The target is a GH16 domain-containing protein from Propionibacteriales.

Target sequence: MVVALLVGGTSLPSSASHPTAGYAVAEGRSSVAVTPSGVPGRWRLVFSDEFGGTRLDLDRWRPNWLAGSDREVTKPVNSAELAAYDPRQVRVAQGSLRLRAVRRDIRDNRGRRYQYASGLVQSRHDYRFRYGYAEARMFLAANTDPSLADVGSCGPNWPAFWLNGENHPEDGEIDVMECLSDDDVAWHYWWAGGVRGGYPDRWRASMPGGGGWHTFGVNWQPGRLTFYYDGRKVGTHTRGVTGSPHYLILNHGISGPEVKVPATLMIDYVRVWKTRR

Starting minibinder sequence: ESLEYEVLEDGTVKFILKRYLDEDKKKLVEITLEVKKNEDGTVKAKIGEIEFERKNLKKAKKVIKIYMVKLGGFDKLVDEVNKILEEYLGKKQ

In silico complex, binder last:
């Protein structure tokens, strides 16, 4: 999910590493070391949020698009979106992050009006990394399943898991997954030289395995990006691969003209590993 | 910003979209968008190096809009592109 976000290009404070609870998952308190399923390599877990409590961890995440506080309602990431991002739409419950999109007459922190509110979390101030394997597990309802009418789906809404550099496009943007239309699970990479993207089934809209839980991952190494869907390689890119730190974003976008509200997007975990020697 | 288009012999509508990212006019963004309606009513599009196919023009236009915005803010040209696409690829049988 890319934006010509010239206003957000101001310098931001960075806490480049955090020796906090995310790394403690790998310490002696965990009985099982977690490794990427189906992704080749030797891996060391360096970040995780399993969303196991009852609150968003504000040492990892802010629940809006790049505001200076954790309480502000913000504009969407780009002008194709119809929802303001509101911290009240972000919850942690029942082992998941929950990003709820609703119809709501709402103003952002600059007085702009929107007819929808939704949830976004980002780690720009609290966690950035360079290289590694990043993965999120997300639930996407099948569009045709009326029993899941209030659950996030791949279309008509715009769920996304992505990584962003400081300055777009020069520092890169890695879109690990985003849904652009019905069953349209795309990956993209944006850099100064252009944009590249793909799908699990070539260039057609596709969500292999249907509705349910899926994993979305990117193996980001010097000179190479490799994208994964359910532990299977679905794309590779080698031109202009970023070497700049990126932060994590998850959001439940609304683009129209078809909109699914109320709907809750659920994320089971976000994990980042680094390559071991 | 500018929009140029032509309709190719096979019915493909080809657009060339241009704008500068900066006020000093040092960073030009130029995107080629090609849109074709197949005999079965599906719509194939290519924007830059991204190809996709959708069930119909309505679905394709949603994705085209997203890419036009994501490729440096061609949002002001979306309505004109959609108007041209409807004129040449719409359901005028």
């Amino acid at each position: 999910m890319v934006v010509a976000l010239l206003v957000g290009g101001t310098s931001l404070p960075s806490s480049a590493s955090h020796p906090t609870a995310g790394y403690a998952v790998a310490e002696g308190r965990s009985s099982v070391a977690v490794t990427p399923s189906g992704v080749p390599g030797r891996w060391r877990l360096v970040f995780s949020d399993e969303f196991g409590g009852t609150r968003l961890d504000l040492d990892r995440w802010r629940p809006n698009w790049l505001a200076g506080s954790d309480r502000e309602v913000t504009k969407p990431v780009n002008s194709a979106e119809l929802a303001a991002y509101d911290p009240r739409q972000v919850r942690v419950a029942q082992g998941s992050l929950r990003l709820r999109a609703v119809r709501r007459d709402i103003r952002d922190n600059r007085g702009r009006r929107y007819q929808y509110a939704s949830g976004l979390v980002q780690s720009r101030h609290d966690y950035r990394f360079r290289y590694g394997y990043a993965e999120a597990r997300m639930f996407l309802a099948a569009n045709t399943d009326p029993s899941l009418a209030d659950v996030g789906s791949c279309g008509p809404n715009w769920p996304a898991f992505w990584l962003n550099g400081e300055n777009h496009p020069e520092d890169g943007e890695i879109d690990v997954m985003e849904c652009l239309s019905d069953d349209d699970v795309a990956w993209h990479y944006w850099w100064a030289g252009g944009v590249r993207g793909g799908y699990p089934d070539r260039w057609r809209a596709s969500m292999p395995g249907g509705g349910g839980w899926h994993t979305f991952g990117v193996n980001w190494q010097p000179g190479r990006l490799t994208f994964y869907y359910d532990g299977r390689k679905v794309g590779t890119h080698t031109r202009g691969v970023t070497g700049s730190p990126h932060y994590l974003i998850l959001n439940h976008g609304i683009s129209g003209p078809e909109v699914k509200v109320p709907a809750t997007l659920m994320i089971d975990y976000v994990r980042v590993w680094k390559t071991r020697r | 910003e500018s929009l140029e288009y032509e309709v190719l012999e096979d019915g493909t509508v080809k657009f060339i979209l241009k704008r500068y990212l900066d006020e000093d006019k040092k960073k030009l963004v130029e995107i080629t968008l090609e849109v074709k309606k197949n005999e079965d009513g599906t719509v194939k599009a290519k924007i830059g190096e991204i190809e996709f196919e959708r069930k119909n023009l309505k679905k394709a236009k949603k994705v085209i809009k997203i890419y036009m915005v994501k490729l440096g803010g061609f949002d002001k040209l979306v309505d004109e592109v959609n108007k041209i696409l409807e004129e040449y690829l719409g359901k005028k049988q």

The structures and binding effects described here may be plausible, but all are computed rather than measured.

Problem: What do Lys27→Gln, Lys62→Glu and Asp75→Glu do to the starting binder? Lys27 forms a salt bridge with target Glu170, Lys62 hydrogen-bonds to the backbone of target Pro156, and Asp75 grazes target Ser79.

Solution: Predicted binding hardly changes, so the starting design remains the current lead. Gln27 loses the bridge, while Glu62 hydrogen-bonds to target Ser181 but sits near the like charge of target Asp182. Neither original lysine contact appears essential.

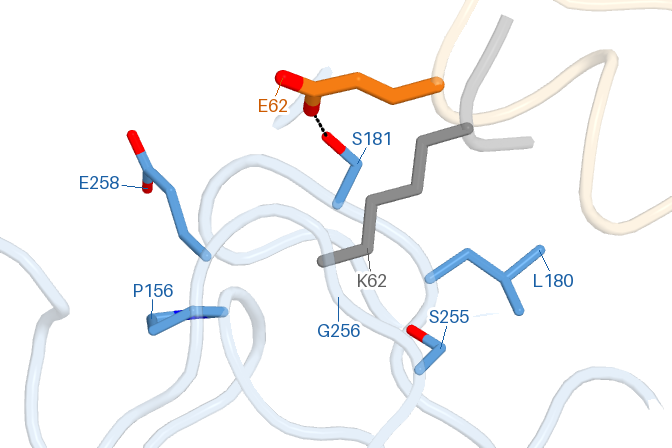
Lys62→Glu, with the old side chain in gray, the new one in orange, and target residues including Pro156 and Ser181 in blue. These views use one predicted model apiece and draw its polar contacts as dashes; the text counts only contacts that most of the models share.

Problem: Lys58, on the binder's first helix, pairs with target Glu258. How does Lys58→Ile fare?

Solution: It ranks about the same and is not kept. Isoleucine only brushes Glu258, but binder Lys65 gains a hydrogen bond to the backbone of target Ser255, which may offset the lost bridge.

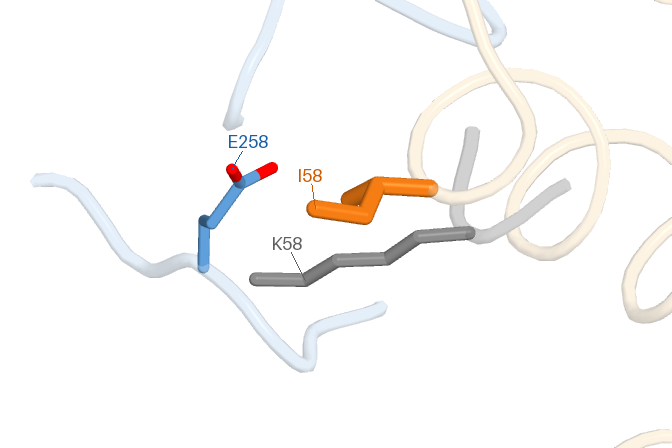
Lys58→Ile beside target Glu258.

Problem: Further along that helix, Val69 rests against target Asn78 and Ala80. What comes of Val69→Leu?

Solution: The prediction is about level, and valine stays. Leucine packs against Ala80 alone, so its extra carbon seems to offer little here.

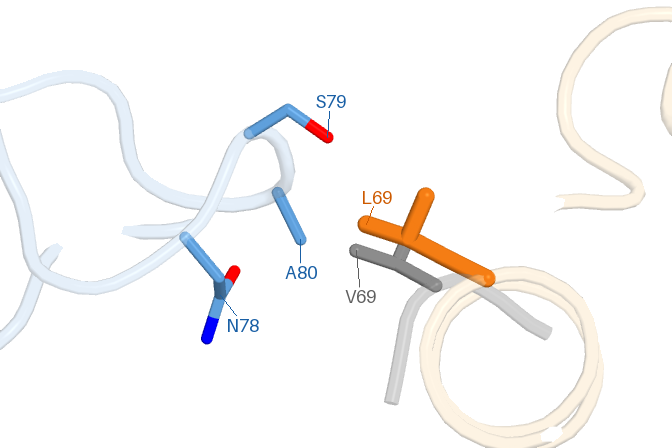
Val69→Leu with target Asn78, Ser79 and Ala80.

Problem: What about Glu49→Val with Lys65→Tyr? Glu49, in a binder loop, forms a salt bridge with target Arg239, while Lys65 on the first helix lightly touches target Ala80 and Ser255.

Solution: This design ranks worse and is dropped. It has no reliably modelled position on the target, so contacts cannot tell us whether the lost charges or the bulky tyrosine are responsible.

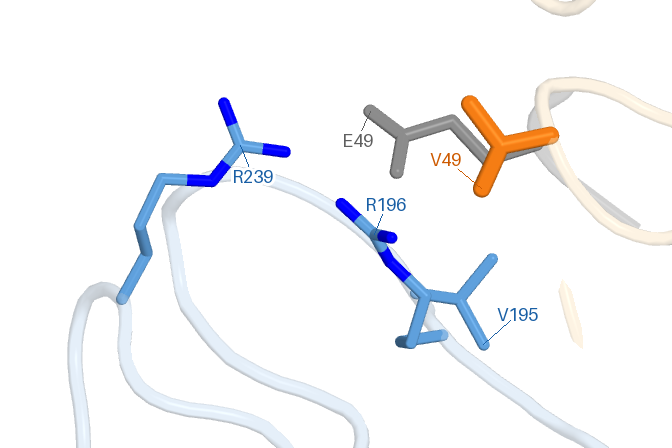
Glu49→Val near target Val195, Arg196 and Arg239.

Problem: On the first helix, Val63 contacts target Leu180, and Leu71 contacts target Trp190 and Val195. Gly73, in the following loop, grazes target Ala4. How do Val63→Ser, Leu71→Glu and Gly73→Leu fare together?

Solution: They are predicted to weaken binding, and the current lead stands. The binder's placement becomes uncertain. Polar side chains probably suit these hydrophobic contacts poorly, though losing a flexible glycine could also matter.

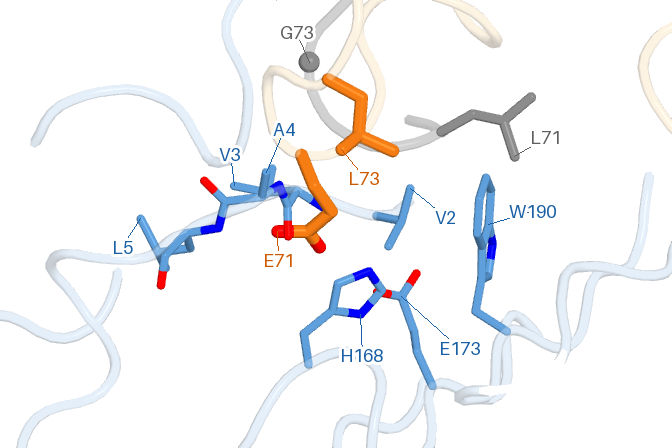
Leu71→Glu and Gly73→Leu, overlaid on the earlier design's pose, near target Ala4, Glu173 and Trp190.

Problem: Tyr67, on the first helix, packs against target Leu180 and His188 and hydrogen-bonds to target His188 and Tyr199. What happens when Tyr67→Phe removes its hydroxyl?

Solution: The design ranks better and becomes the current lead. Phe67 keeps the packing and adds target Trp190, while binder Lys70 gains a salt bridge to target Glu173. This patch seems to value a well-seated hydrophobic ring above the hydrogen bonds, which may not repay the cost of taking a hydroxyl out of water.

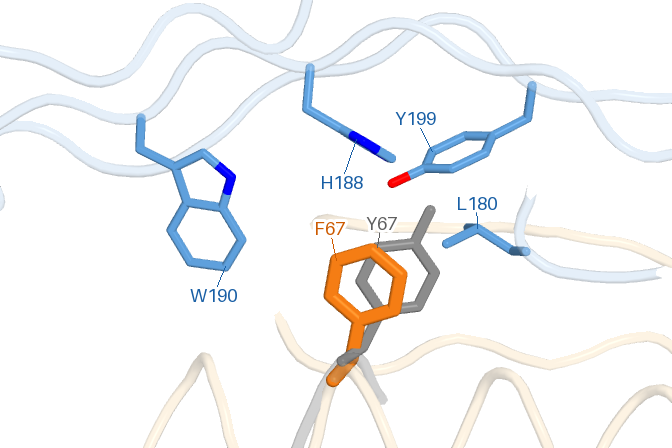
Tyr67→Phe among target Leu180, His188, Trp190 and Tyr199.

Problem: What follows from Glu49→Asp, Lys62→Leu and Asp75→His? Glu49 now only skims target Arg196, Lys62 still bonds to the backbone of target Pro156, and Asp75 brushes target Ser79.

Solution: The result is a predicted loss, and none is kept. Asp49 packs against Arg196, Leu62 moves onto target Ser255, and His75 remains peripheral. Removing a positive charge beside an acidic surface might contribute, but an earlier design tolerated Glu62, so the cause is unclear.

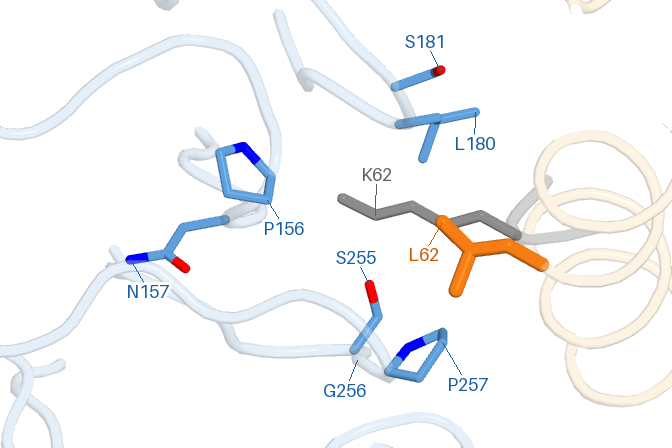
Lys62→Leu near target Pro156, Ser181 and Ser255.

Problem: Binder Leu21 lies in a loop with no stable target contact, while Arg54, on the fifth strand, packs against target Asp184 and forms a salt bridge with it. What do Leu21→Lys and Arg54→Val bring?

Solution: They bring a large predicted gain, and both join the current lead. Lys21 makes no lasting contact, and Val54 just grazes target Ser181 and Ala205. Next door, however, binder Glu53 now forms backbone-to-backbone hydrogen bonds with target Trp203 and Ala205. Compact, strand-favoring valine may let the strand settle against the target, outweighing the salt bridges lost here and elsewhere, though neither replacement is tested alone.

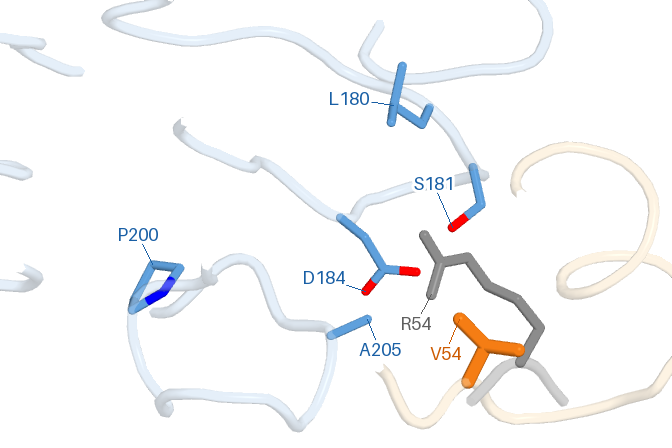
Arg54→Val near target Ser181, Asp184 and Ala205.

Problem: How do Phe52→Met and Lys70→Trp fare? Phe52, on the fifth strand, leans on target Tyr199. Lys70, on the first helix, lies against target Trp190 and pairs with target Glu173.

Solution: The design ranks far worse and is discarded. No dependable bound arrangement emerges. Tryptophan plausibly fits badly where lysine reaches toward acidic side chains, but losing the ring at position 52 may share the blame.

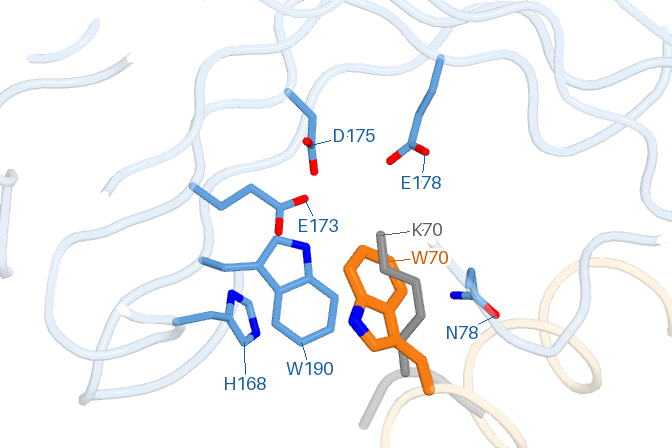
Lys70→Trp with target Glu173, Asp175, Glu178 and Trp190.

Problem: Binder Glu4, on the first strand, and Asn56, in a loop, have no regular target partners, while Leu71 rests on target Trp190. What is the effect of Glu4→Lys, Asn56→Ser and Leu71→Met?

Solution: Together they are predicted to strengthen binding, and all three enter the current lead. Met71 keeps the Trp190 contact, and the other two still lack partners. Flexible methionine may fit the aromatic ring more comfortably, but the contacts do not explain the gain or single out a replacement.

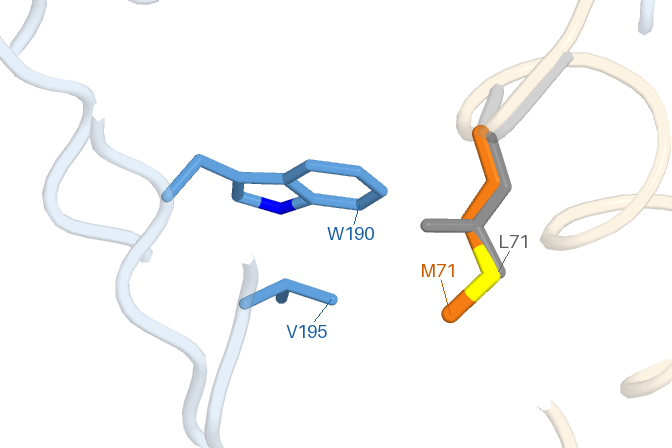
Leu71→Met beside target Trp190 and Val195.

Problem: Binder Phe67 sits against target Leu180, His188 and Trp190. What does Phe67→Ala do?

Solution: It ranks worse, so phenylalanine stays. Alanine holds none of those contacts, which supports the idea that the ring's packing is what matters here.

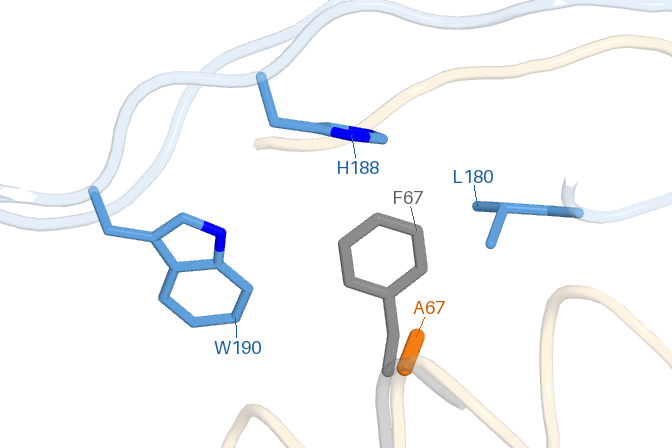
Phe67→Ala with target Leu180, His188 and Trp190.

Problem: Binder Glu53 makes backbone hydrogen bonds with target Trp203 and Ala205 and packs against target Trp203 and Arg204. How does Glu53→Asp, with the same charge and one carbon fewer, compare?

Solution: The predicted loss is large, and glutamate is retained. Asp53 scarcely reaches Trp203, the backbone bonds vanish, and binder Lys59 loses its bridge to target Asp184. Aspartate's shorter reach and weaker preference for strands may unsettle the whole segment, since even backbone bonds can depend on the side chain.

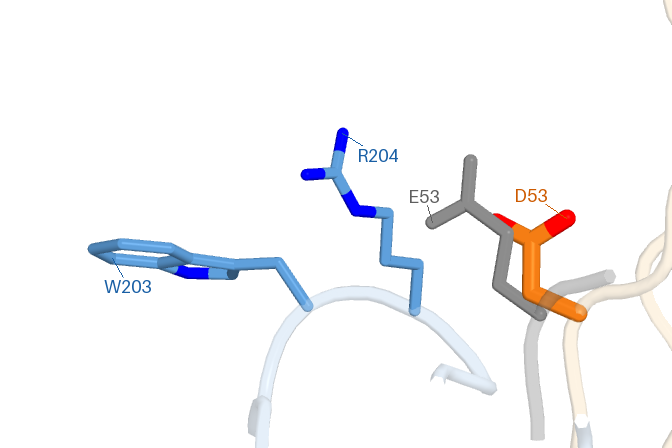
Glu53→Asp beside target Trp203 and Arg204.

Problem: What about Glu51→Asp with Ile66→Leu? Glu51, on the fifth strand, grazes target Trp203, and Ile66, on the first helix, packs against target Trp158 and Leu180.

Solution: This pair ranks far worse and is set aside. Both new residues keep their predecessors' partners, so direct contacts explain little. Elsewhere, binder Lys59 and Lys62 lose their bridges to target Asp184 and Asp182, respectively. A less stable strand or differently branched packing could be shifting the binder.

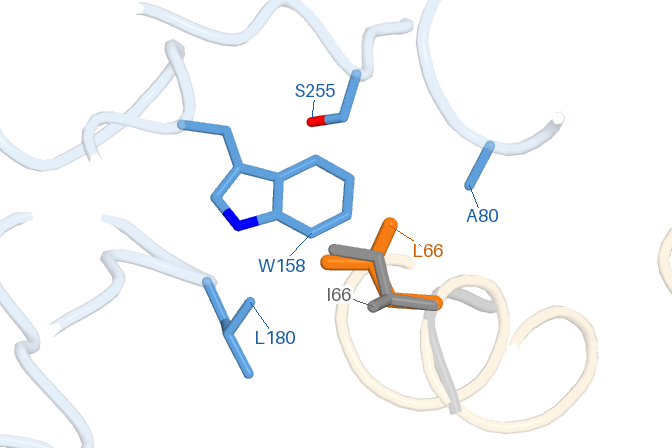
Ile66→Leu among target Ala80, Trp158, Leu180 and Ser255.

Problem: Arg19, on the binder's second strand, has no persistent contact with the target. What does Arg19→Tyr change?

Solution: Predicted binding is essentially unchanged, as is the current lead. Tyr19 also stays clear of the target, and the polar contacts gained and lost elsewhere appear to balance out.

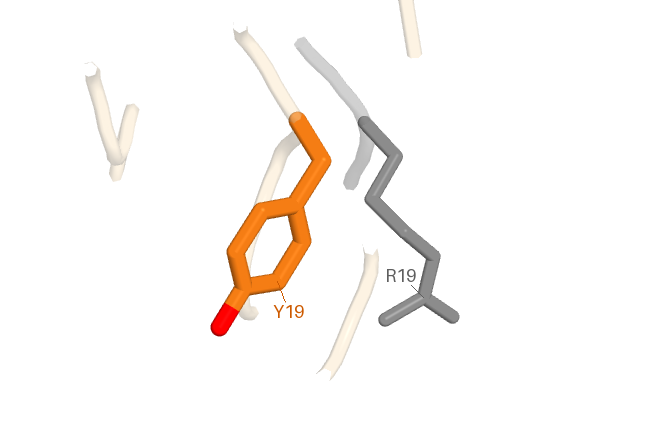
Arg19→Tyr, with no target residue close enough to draw.

Problem: Binder Glu53 lies along target Trp203, Arg204 and Ala205, while binder Lys58 pairs with target Glu258. How do Glu53→Lys and Lys58→Arg fare?

Solution: They are predicted to weaken binding and are not adopted. Arg58 preserves the bridge, but Lys53 loses the backbone bonds and only brushes Arg204, and binder Phe52 leaves target Tyr199. A positive charge beside Arg204 is a plausible cause, though it is not tested separately.

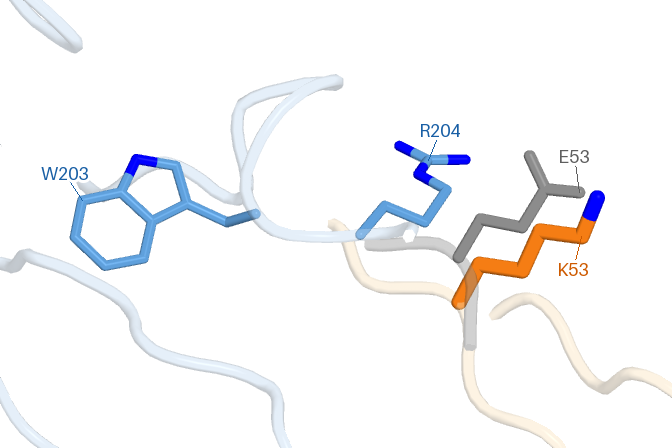
Glu53→Lys beside target Trp203 and Arg204.

Problem: What results from Phe52→Trp, Glu53→Pro and Lys59→Tyr? Phe52 contacts target Tyr199, and Glu53 supplies the backbone pairing. Lys59, on the first helix, packs against target Ser181 and Asp182, bonds to the latter's backbone and bridges to target Asp184.

Solution: A large predicted loss leaves the current lead in place. Trp52 shifts to target Leu180, and Pro53 loses steady contact. Tyr59 keeps the packing and hydrogen-bonds to Asp182, but cannot form the bridge. Proline has no backbone amide hydrogen to donate, so it probably disrupts the pairing, although all three replacements may contribute.

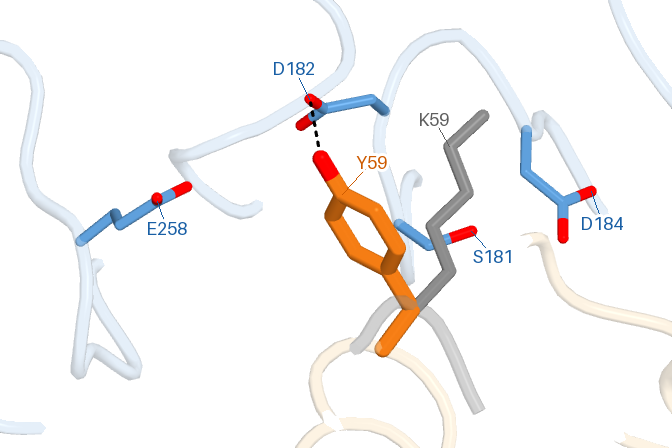
Lys59→Tyr near target Ser181, Asp182 and Asp184.

Problem: How do Lys58→Leu, Phe67→Tyr and Met71→Ala affect the first helix? Lys58 pairs with target Glu258, Phe67 meets target Leu180, His188 and Trp190, and Met71 also rests on that tryptophan.

Solution: The design ranks worse, and the current lead holds. Leu58 loses the bridge, Tyr67 keeps its packing and regains a hydrogen bond to His188, and Ala71 still touches Trp190. Since losing that bridge is tolerated in an earlier design, the restored hydroxyl and the smaller side chain at position 71 are likelier causes.

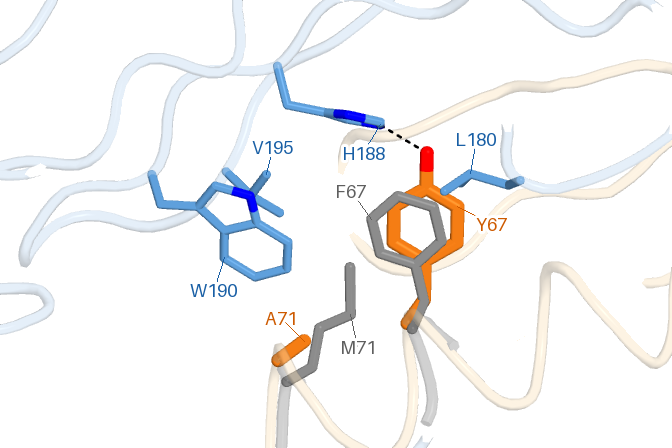
Phe67→Tyr and Met71→Ala with target Leu180, His188, Trp190 and Val195.

The best design overall carries Glu4→Lys, Leu21→Lys, Arg54→Val, Asn56→Ser, Tyr67→Phe and Leu71→Met. It ranks far better than the start, and its interface is predicted with confidence.

Final sequence: ESLKYEVLEDGTVKFILKRYKDEDKKKLVEITLEVKKNEDGTVKAKIGEIEFEVKSLKKAKKVIKIFMVKMGGFDKLVDEVNKILEEYLGKKQ

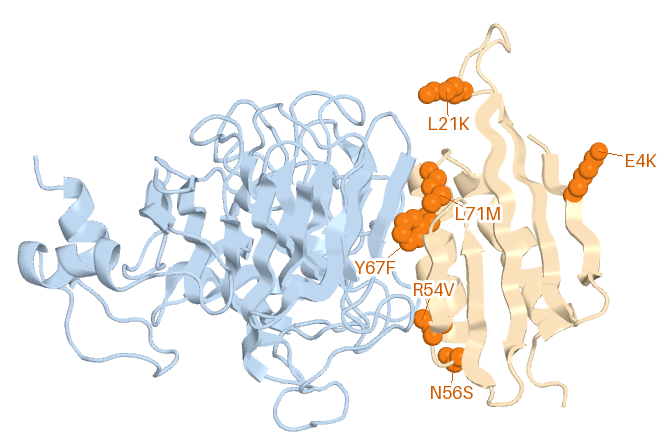
The final complex, with the target in pale blue, the binder in pale orange, and side chains that differ from the start as orange spheres.

Against this target, the predictions favor a hydrophobic helix face beside a strand that pairs with the target's backbone. On the binder's helix, Val63, Ile66, Phe67 and Met71 cover the patch formed by target Trp158, Leu180, His188 and Trp190. Position 67 does best with a plain aromatic ring, ahead of both tyrosine and alanine. Around this patch, binder Lys59 and Lys70 combine packing with salt bridges to target Asp184 and Glu173, while positions 58 and 69 each tolerate the single replacement tried.

On the strand, the favored combination is Phe52 against target Tyr199, Glu53 along target Trp203 to Ala205, and a compact valine at 54. The clearest thing to avoid is aspartate at 53. Combined replacements also argue, less directly, against lysine or proline there, aromatics at 59 or 70, polar residues on the hydrophobic face, and Asp51 together with Leu66. Overall, the predictions appear to reward close packing and backbone pairing more consistently than additional salt bridges.